Reshaping a nanobody against an ESAT-6-like protein

The starting design was a nanobody that sat across two helices of an ESAT-6-like protein from Eubacteriales and the loop joining them.

Target: MAQGKIVVETSRLDSTAAQVERLADQYQSEYGSLFGTVRDLQNAWSGEDNVAFTNQIEGFRNDFQKMERLMRDYAAYLRKVAESYRTTQDNVAAKAKTLSQGS

Starting nanobody: QVQLQESGGGLVEAGGSLRLSCLGSGLISSIVKRGWFRQAPGKEREFVASIFTAIGLTNYADSVKGRFTISRDNAKNTVYLQMSSLKPEDTAVYYCAGMDLQKNTVWGQGTQVTVSS

In silico complex, binder last:
């Protein structure tokens, strides 16, 4: 029962990590497309100042990249937790095998 | 079909403040950039401010920098123009505008702002 519950929780952690990575990929694609659109349209109205956009664009791009990094870091954390559970389960199984041989 | 509706215009004393609102409706998701223009009597319509609504990138005409602030509330499909330190030279009909991916512009009907000395 306890080992079965740990295996189910580990599988859910891995599945969630994979989902977060897919969301991060989609997020990256979407903000990339968004900045492409901004580049195409940034001075289409007469009187707009392209120089003012350059500094703002880099600041916002950095903010989107930080959010993407946080998402990927979270996925990596979930995978690390899942691996920790697997290592604990392997150690318990090895210990049980040793005990059954000595007893 | 995108519709834009301005509100908040009126009479204000020099040095005062007003906030204009521009409510978007219809296929507003097709609009990438929104902004404000103004037209004083006998003059051509001129750019005031713009915002890319998805990420909040802004642009301002030199004559209004530091006095006007454009902002948006995407949940309400509304764009705002906060006008401060108003001068008689700011007297005009103010139009909100929206630009689609094909660079077509949709216009509102305009709202009068009159700044008295």
């Amino acid at each position: 029962m306890a080992q079965g519950k740990i295996v189910v929780e580990t599988s859910r952690l891995d599945s969630t990590a994979a989902q977060v990575e897919r969301l991060a990929d989609q997020y990256q694609s979407e903000y990339g497309s968004l900045f492409g659109t901004v580049r195409d349209l940034q001075n289409a109205w007469s009187g707009e100042d392209n120089v003012a956009f350059t500094n703002q664009i880099e600041g916002f791009r950095n903010d989107f990249q930080k959010m993407e990094r946080l998402m990927r870091d979270y996925a990596a954390y979930l995978r690390k937790v899942a691996e920790s559970y697997r290592t604990t389960q392997d150690n318990v199984a090895a210990k049980a095998k040793t005990l059954s041989q000595g007893s | 079909q995108v519709q834009l509706q301005e509100s908040g215009g009126g009479l204000v004393e020099a040095g005062g403040s007003l906030r204009l609102s521009c409510l978007g409706s219809g296929l507003i998701s097709s609009i990438v950039k929104r902004g404000w223009f103004r037209q004083a009597p006998g003059k051509e319509r001129e750019f005031v401010a713009s915002i890319f609504t998805a990420i909040g990138l802004t642009n301002y005409a030199d004559s209004v920098k530091g006095r006007f602030t454009i902002s948006r509330d995407n949940a309400k499909n509304t764009v705002y123009l906060q006008m401060s330190s108003l001068k008689p030279e700011d007297t005009a009909v103010y139009y909100c505008a929206g630009m689609d991916l094909q660079k077509n512009t949709v216009w509102g009907q305009g709202t009068q702002v009159t700044v008295s000395s």

Numbering runs sequentially along each chain, without an antibody scheme. The nanobody's CDR2 lay on a hydrophobic helical patch that included target Leu34, Val38, Phe53 and Phe60. CDR1, CDR3 and framework side chains gathered around Trp45 in the target's loop, while binder Lys33 and Lys65 formed salt bridges with target Glu48 and Asp49, respectively.

All structures and binding changes here were computed, and none was checked by measurement. Each design was built on the incumbent, meaning the best so far, and compared with it.

1. F52V/K103L was predicted to diminish binding sharply. In CDR2, Phe52 had covered target Val38, Leu41, Gln42 and Phe53, while CDR3's Lys103 lay against Leu41 and Ala44. The variant had no reliable pose. Valine may be too small to replace that ring, but neither replacement was tested alone.

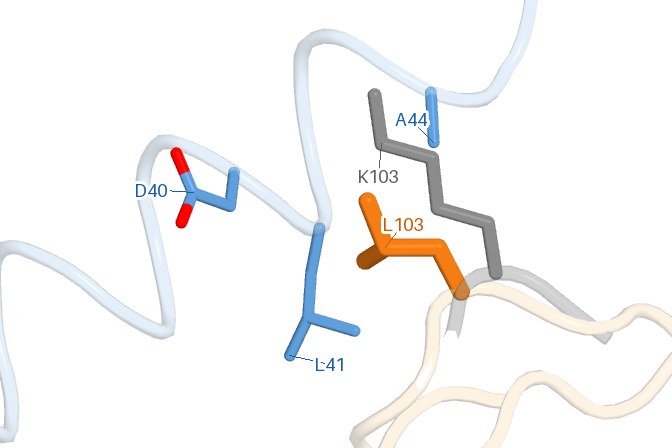
K103L near target Asp40, Leu41 and Ala44, with the old side chain gray, the new one orange and target residues blue. Each close-up shows one of several predicted models, with close polar atoms joined by dashes; the description keeps to bonds found in a majority of the models.

2. S50Y/A54F gave a better predicted binder and became the incumbent. Ser50's hydrogen bond to target Glu48 gave way to a tyrosine that bonded to the Gln42 backbone and packed against Trp45 and Phe53. Phe54 extended alanine's Leu34 contact to Thr37 and Val38. Together, the larger CDR2 side chains probably buried enough surface to offset losing binder Lys33's salt bridge.

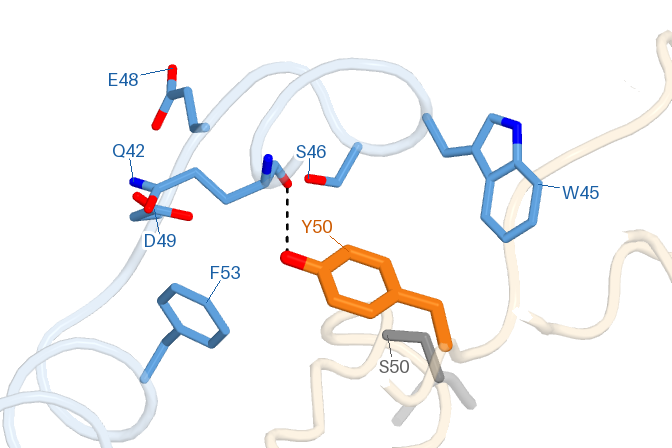
S50Y with target Gln42, Trp45, Glu48 and Phe53.

3. A97V/M99R/K103A was a much poorer predicted binder, with no dependable placement. These CDR3 residues had shared contacts with target Leu41, Ala44 and Trp45. Crowding from valine, a buried arginine charge or the shortened side chain at 103 could each have contributed.

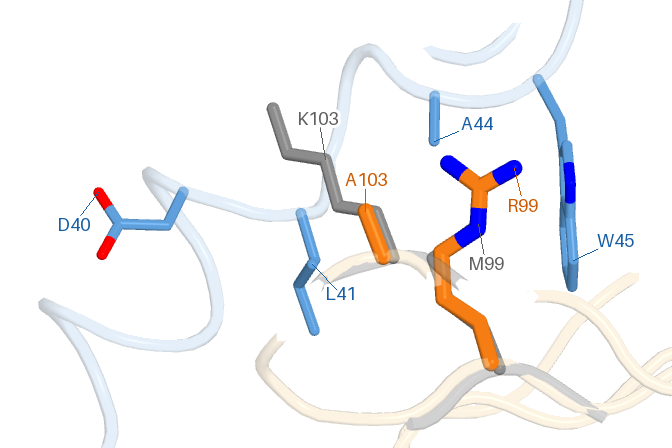
M99R and K103A beside target Leu41, Ala44 and Trp45.

4. F54Y/I55E was predicted to diminish binding greatly. Binder Phe54 had rested on target Leu34, Thr37 and Val38, and Ile55 on Phe35, Phe60 and Phe64. No trustworthy pose emerged. Burying glutamate among phenylalanines should be costly, although the added tyrosine hydroxyl may also have mattered.

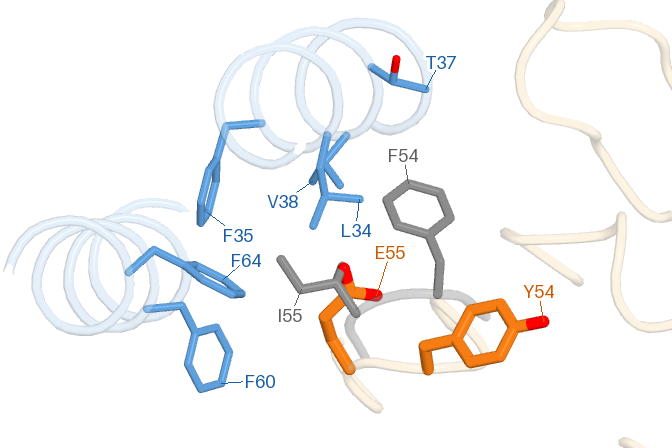
I55E and F54Y among target Leu34, Val38, Phe60 and Phe64.

5. I55L/D100N left predicted binding about level, and the incumbent stayed. Leucine kept target Phe60 and Phe64 but lost Phe35, while CDR3 position 100 only grazed Leu41 with either side chain. An equally large hydrophobe seemed acceptable at 55.

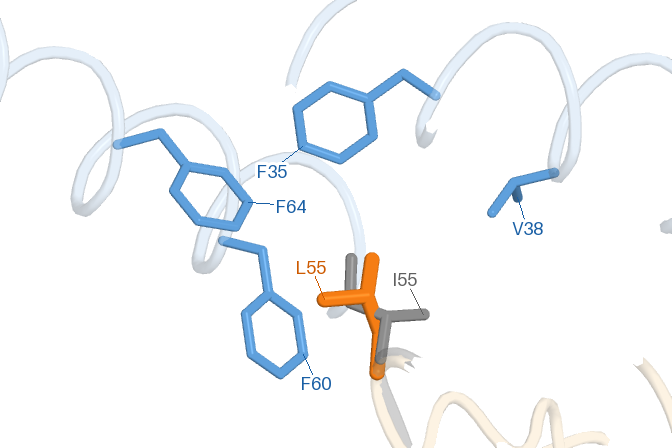
I55L facing target Phe35, Phe60 and Phe64.

6. F54Y/N59M/K103H made a far poorer predicted binder. Tyr54 merely brushed target Leu34, giving up phenylalanine's broader packing. Met59 kept Phe53 but lost the hydrogen bond to target Asn50, whereas His103 gained one to the Asp40 backbone. Both designs containing F54Y fared badly, which casts suspicion on the hydroxyl without isolating it.

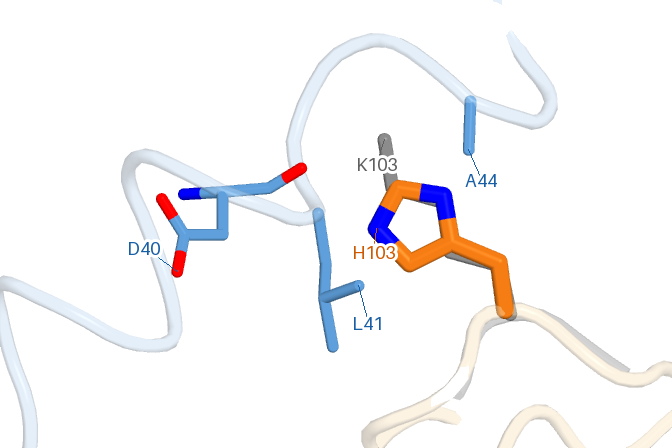
K103H next to target Asp40, Leu41 and Ala44.

7. With L57I, predicted binding was essentially unchanged, so the incumbent held. This CDR2 leucine had nestled among target Val38, Gln56, Ile57 and Phe60. Isoleucine retained all four and added Phe53, apparently filling the site about equally well.

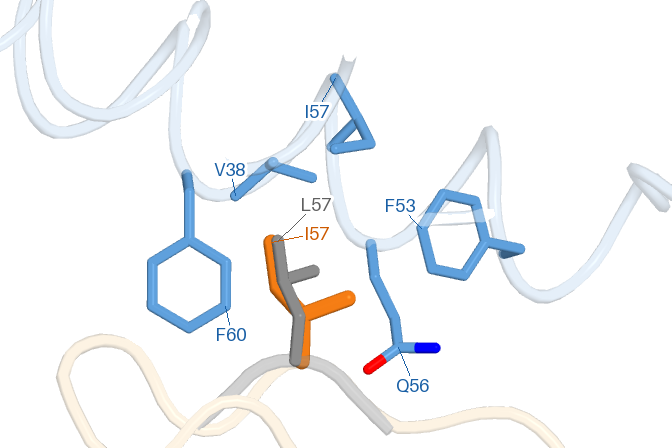
L57I amid target Val38, Phe53, Gln56, Ile57 and Phe60.

8. G56W was predicted to boost binding and was carried forward. The CDR2 glycine had scarcely reached target Gln56, and tryptophan only skimmed Gln56 and Phe60. Meanwhile, binder Phe52 lost Gln42 and Ile55 lost Phe35. The contacts do not explain the gain, though replacing glycine may have stiffened the loop.

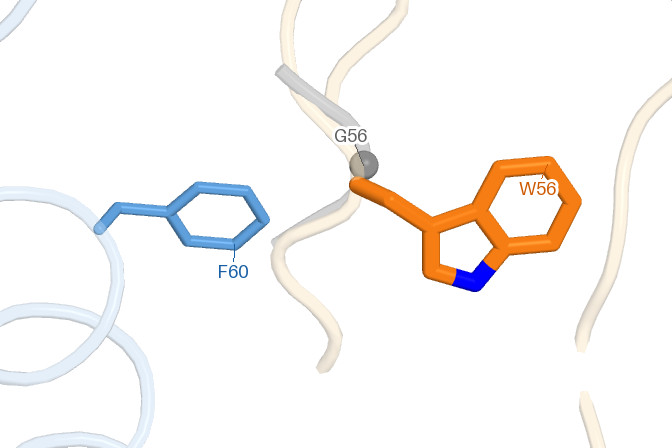
G56W near target Phe60.

9. L57I, now alongside Trp56, again made no real difference to predicted binding and was not kept. Isoleucine traded target Val38 for Phe53 while holding Gln56, Ile57 and Phe60, consistent with an even exchange of similar hydrophobes.

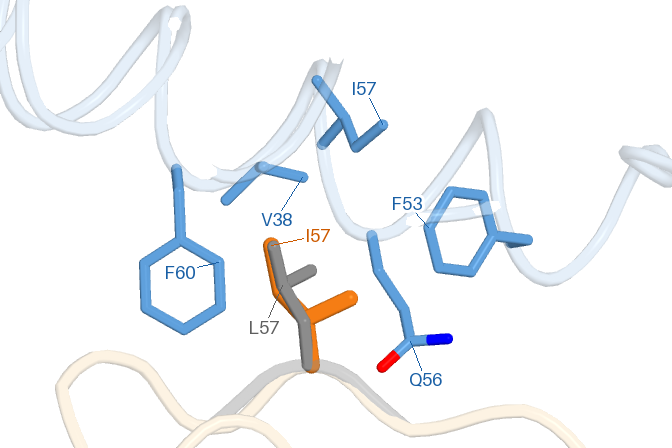
L57I with target Val38, Phe53, Ile57 and Phe60.

10. Y50F/F54L/I55N was predicted to diminish binding severely, and its placement was uncertain. It removed the hydroxyl that had bonded to the target Gln42 backbone, shrank the side chain over Leu34, Thr37 and Val38, and put a polar amide where isoleucine had met Phe60 and Phe64. The loss of hydrophobic packing is a plausible cause, but the effects cannot be separated.

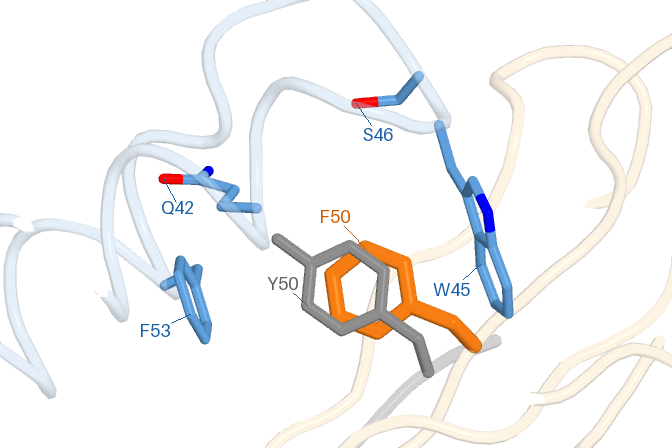
Y50F near target Gln42, Trp45 and Phe53.

11. L57D/L101T yielded a much poorer predicted binder without a convincing pose. CDR3's Leu101 had only lightly touched target Thr37 and Leu41, whereas Leu57 was well packed among Val38, Ile57 and Phe60. A carboxylate in that oily site is the likelier culprit.

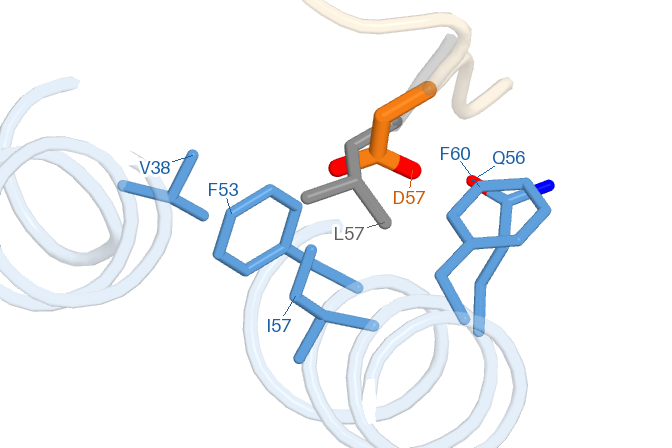
L57D surrounded by target Val38, Phe53, Ile57 and Phe60.

12. L57W alone was predicted to diminish binding steeply. Tryptophan kept target Val38, Ile57 and Phe60 and reached Phe35, but lost Gln56. Farther away, binder Phe47 left Trp45 and Ser46, and Tyr50 lost its bond to the Gln42 backbone. The bulky ring probably shifted the nanobody, suggesting a size limit here.

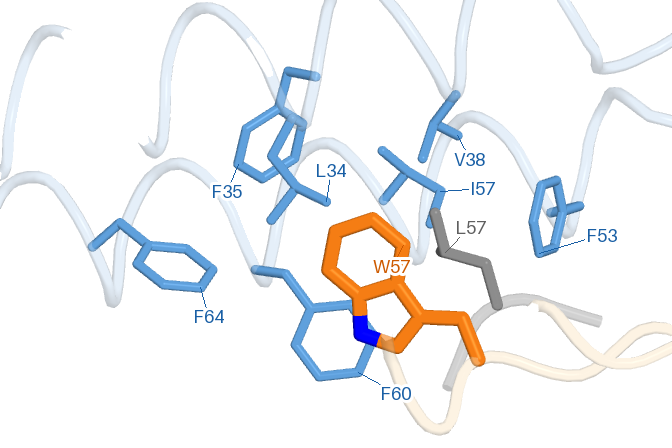
L57W among target Phe35, Val38, Ile57 and Phe60.

13. I55V/L57I was a poorer predicted binder. Of the target residues that Ile55 had touched, Leu34, Phe60 and Phe64, valine retained only Phe60. Position 57 exchanged Gln56 for Phe53. Since L57I had been neutral alone, the shorter side chain at 55 looked responsible.

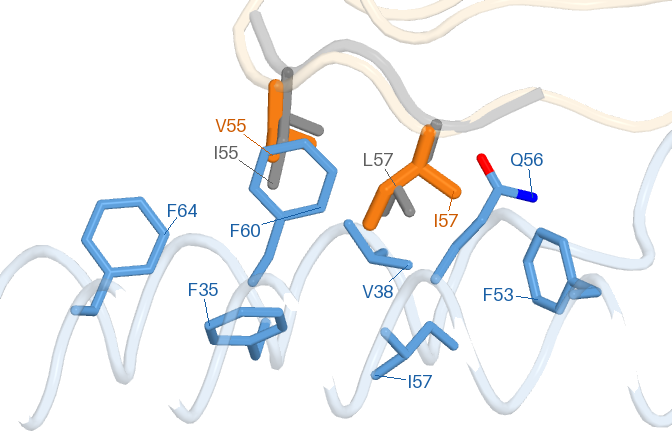
L57I and I55V against target Val38, Phe53, Phe60 and Phe64.

14. I55V by itself was also predicted to diminish binding. Target Leu34 and Phe64 again fell out of contact, supporting that reading. Valine is just one carbon smaller than isoleucine or leucine, but that carbon apparently supplied useful reach.

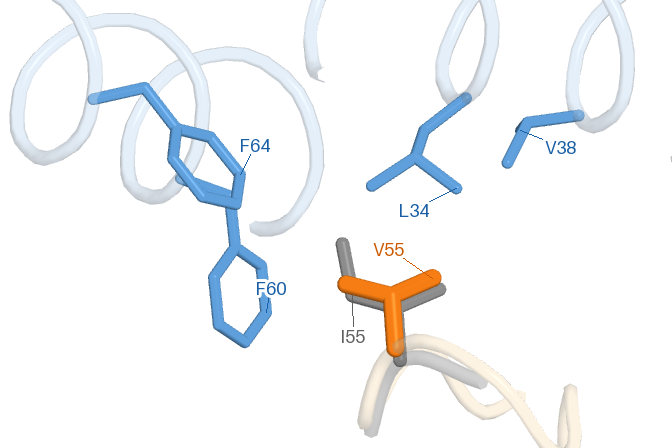
I55V with target Leu34, Phe60 and Phe64.

15. Y50M/L57I/N104R produced a better predicted binder, which took over as incumbent. Met50 kept target Trp45 and Phe53 while giving up Gln42 and its backbone hydrogen bond, and binder Lys33 regained its salt bridge to Glu48. Position 57 added Phe53, while CDR3 position 104 made no lasting contact before or after. Flexible methionine may have made room for the salt bridge, but no single replacement can take the credit.

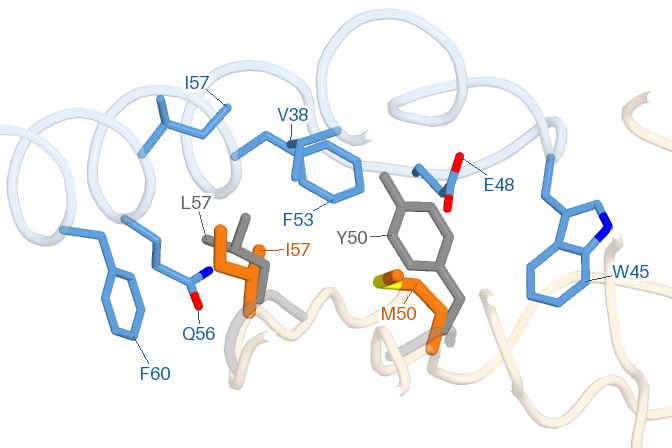
L57I and Y50M with target Val38, Trp45, Glu48, Phe53 and Phe60.

16. For T58A, the prediction was diminished binding. The backbone hydrogen bond from this CDR2 position to target Gln56 survived. Its neighbor Asn59, however, lost its packing on Glu48 and Asp49 and switched hydrogen bonds from the Asp49 backbone to the Glu48 backbone and Asn50. Threonine may have helped hold that strand in position.

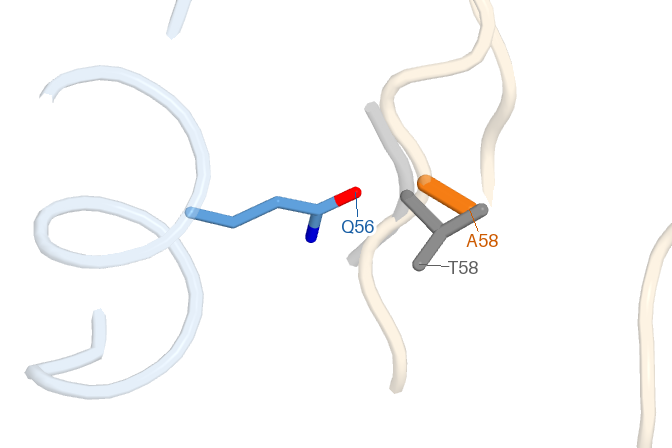
T58A beside target Gln56.

17. K33L resulted in a poorer predicted binder. The CDR1 lysine had packed on target Trp45, bonded to the Leu41 backbone and paired with Glu48. Leucine packed on Leu41 and Trp45 but could make neither polar interaction, and binder Phe47 also lost contacts along the loop. Hydrophobic contact seemed an inadequate substitute.

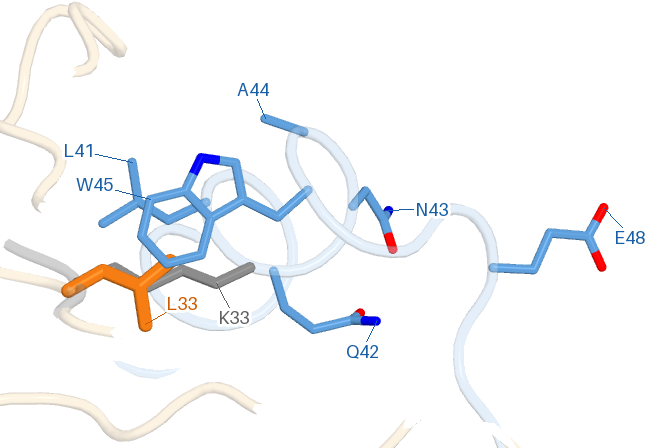
K33L near target Leu41, Trp45 and Glu48.

18. K33Y was predicted to diminish binding heavily, leaving no credible pose. Like leucine, tyrosine lacks the charge that had paired with target Glu48, and its rigid ring may also have crowded the space beside Leu41 and Trp45.

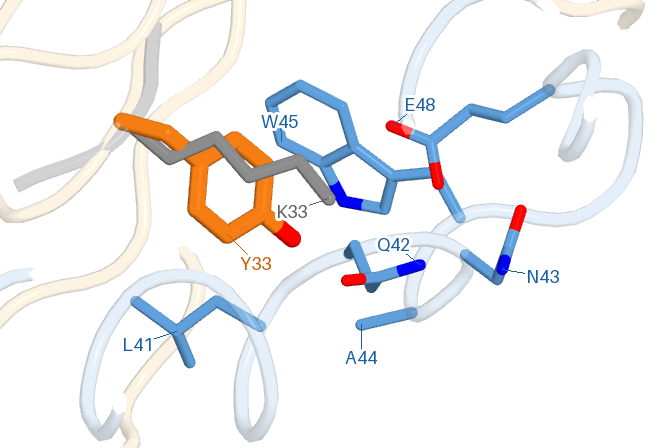
K33Y laid onto the earlier design's pose, with target Leu41, Trp45 and Glu48.

19. M99G/L101F/T105V was a far poorer predicted binder. Phe101 packed on target Thr37 and Leu41, which leucine had only grazed. Yet Gly99 and Val105 hardly reached Trp45, so methionine's packing and threonine's hydrogen bond were gone, along with binder Lys33's salt bridge. Uncovering Trp45 probably outweighed the new CDR3 contact.

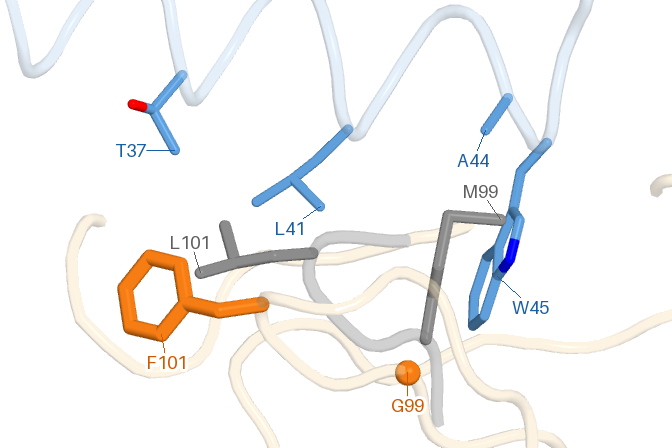
M99G and L101F around target Thr37, Leu41, Ala44 and Trp45.

Design 15 was the overall best, a far better predicted binder than the start, with a confidently modelled interface. It carried S50M/A54F/G56W/L57I/N104R.

Final nanobody: QVQLQESGGGLVEAGGSLRLSCLGSGLISSIVKRGWFRQAPGKEREFVAMIFTFIWITNYADSVKGRFTISRDNAKNTVYLQMSSLKPEDTAVYYCAGMDLQKRTVWGQGTQVTVSS

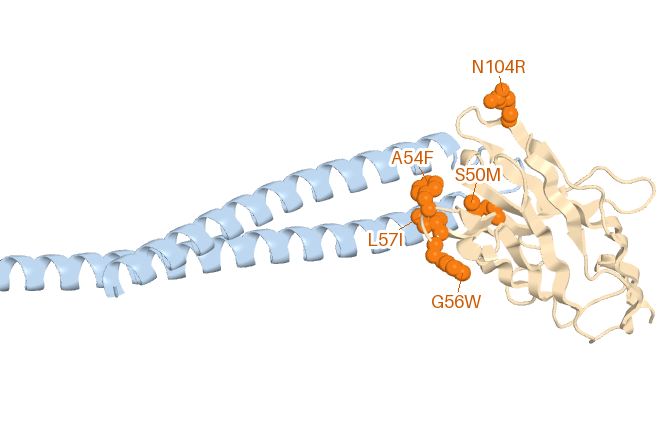
The final complex, with the target pale blue, the binder pale orange and side chains that differ from the start as orange spheres.

On the target's helices, the predictions favor closely fitted hydrophobes from CDR2: phenylalanines at binder positions 52 and 54 over target Leu34, Val38 and Leu41, isoleucine or perhaps leucine at 55 to reach Phe60 and Phe64, and either of those two at 57. Tryptophan at 56 and threonine at 58 were also preferred, for less obvious reasons.

At the target's loop, they favor keeping Trp45 enclosed by binder Phe37, Phe47, Met50, Ala97, Met99 and Thr105, with Lys33 available to bond to the Leu41 backbone and pair with Glu48. Binder Asn59 and Lys65 provided further polar contacts at target Asp49.

The clearest things to avoid are valine at 55, tryptophan at 57, alanine at 58, and leucine or tyrosine at 33. Combined replacements also argue, less conclusively, against polar groups in the helical patch and against stripping side chains from around target Trp45.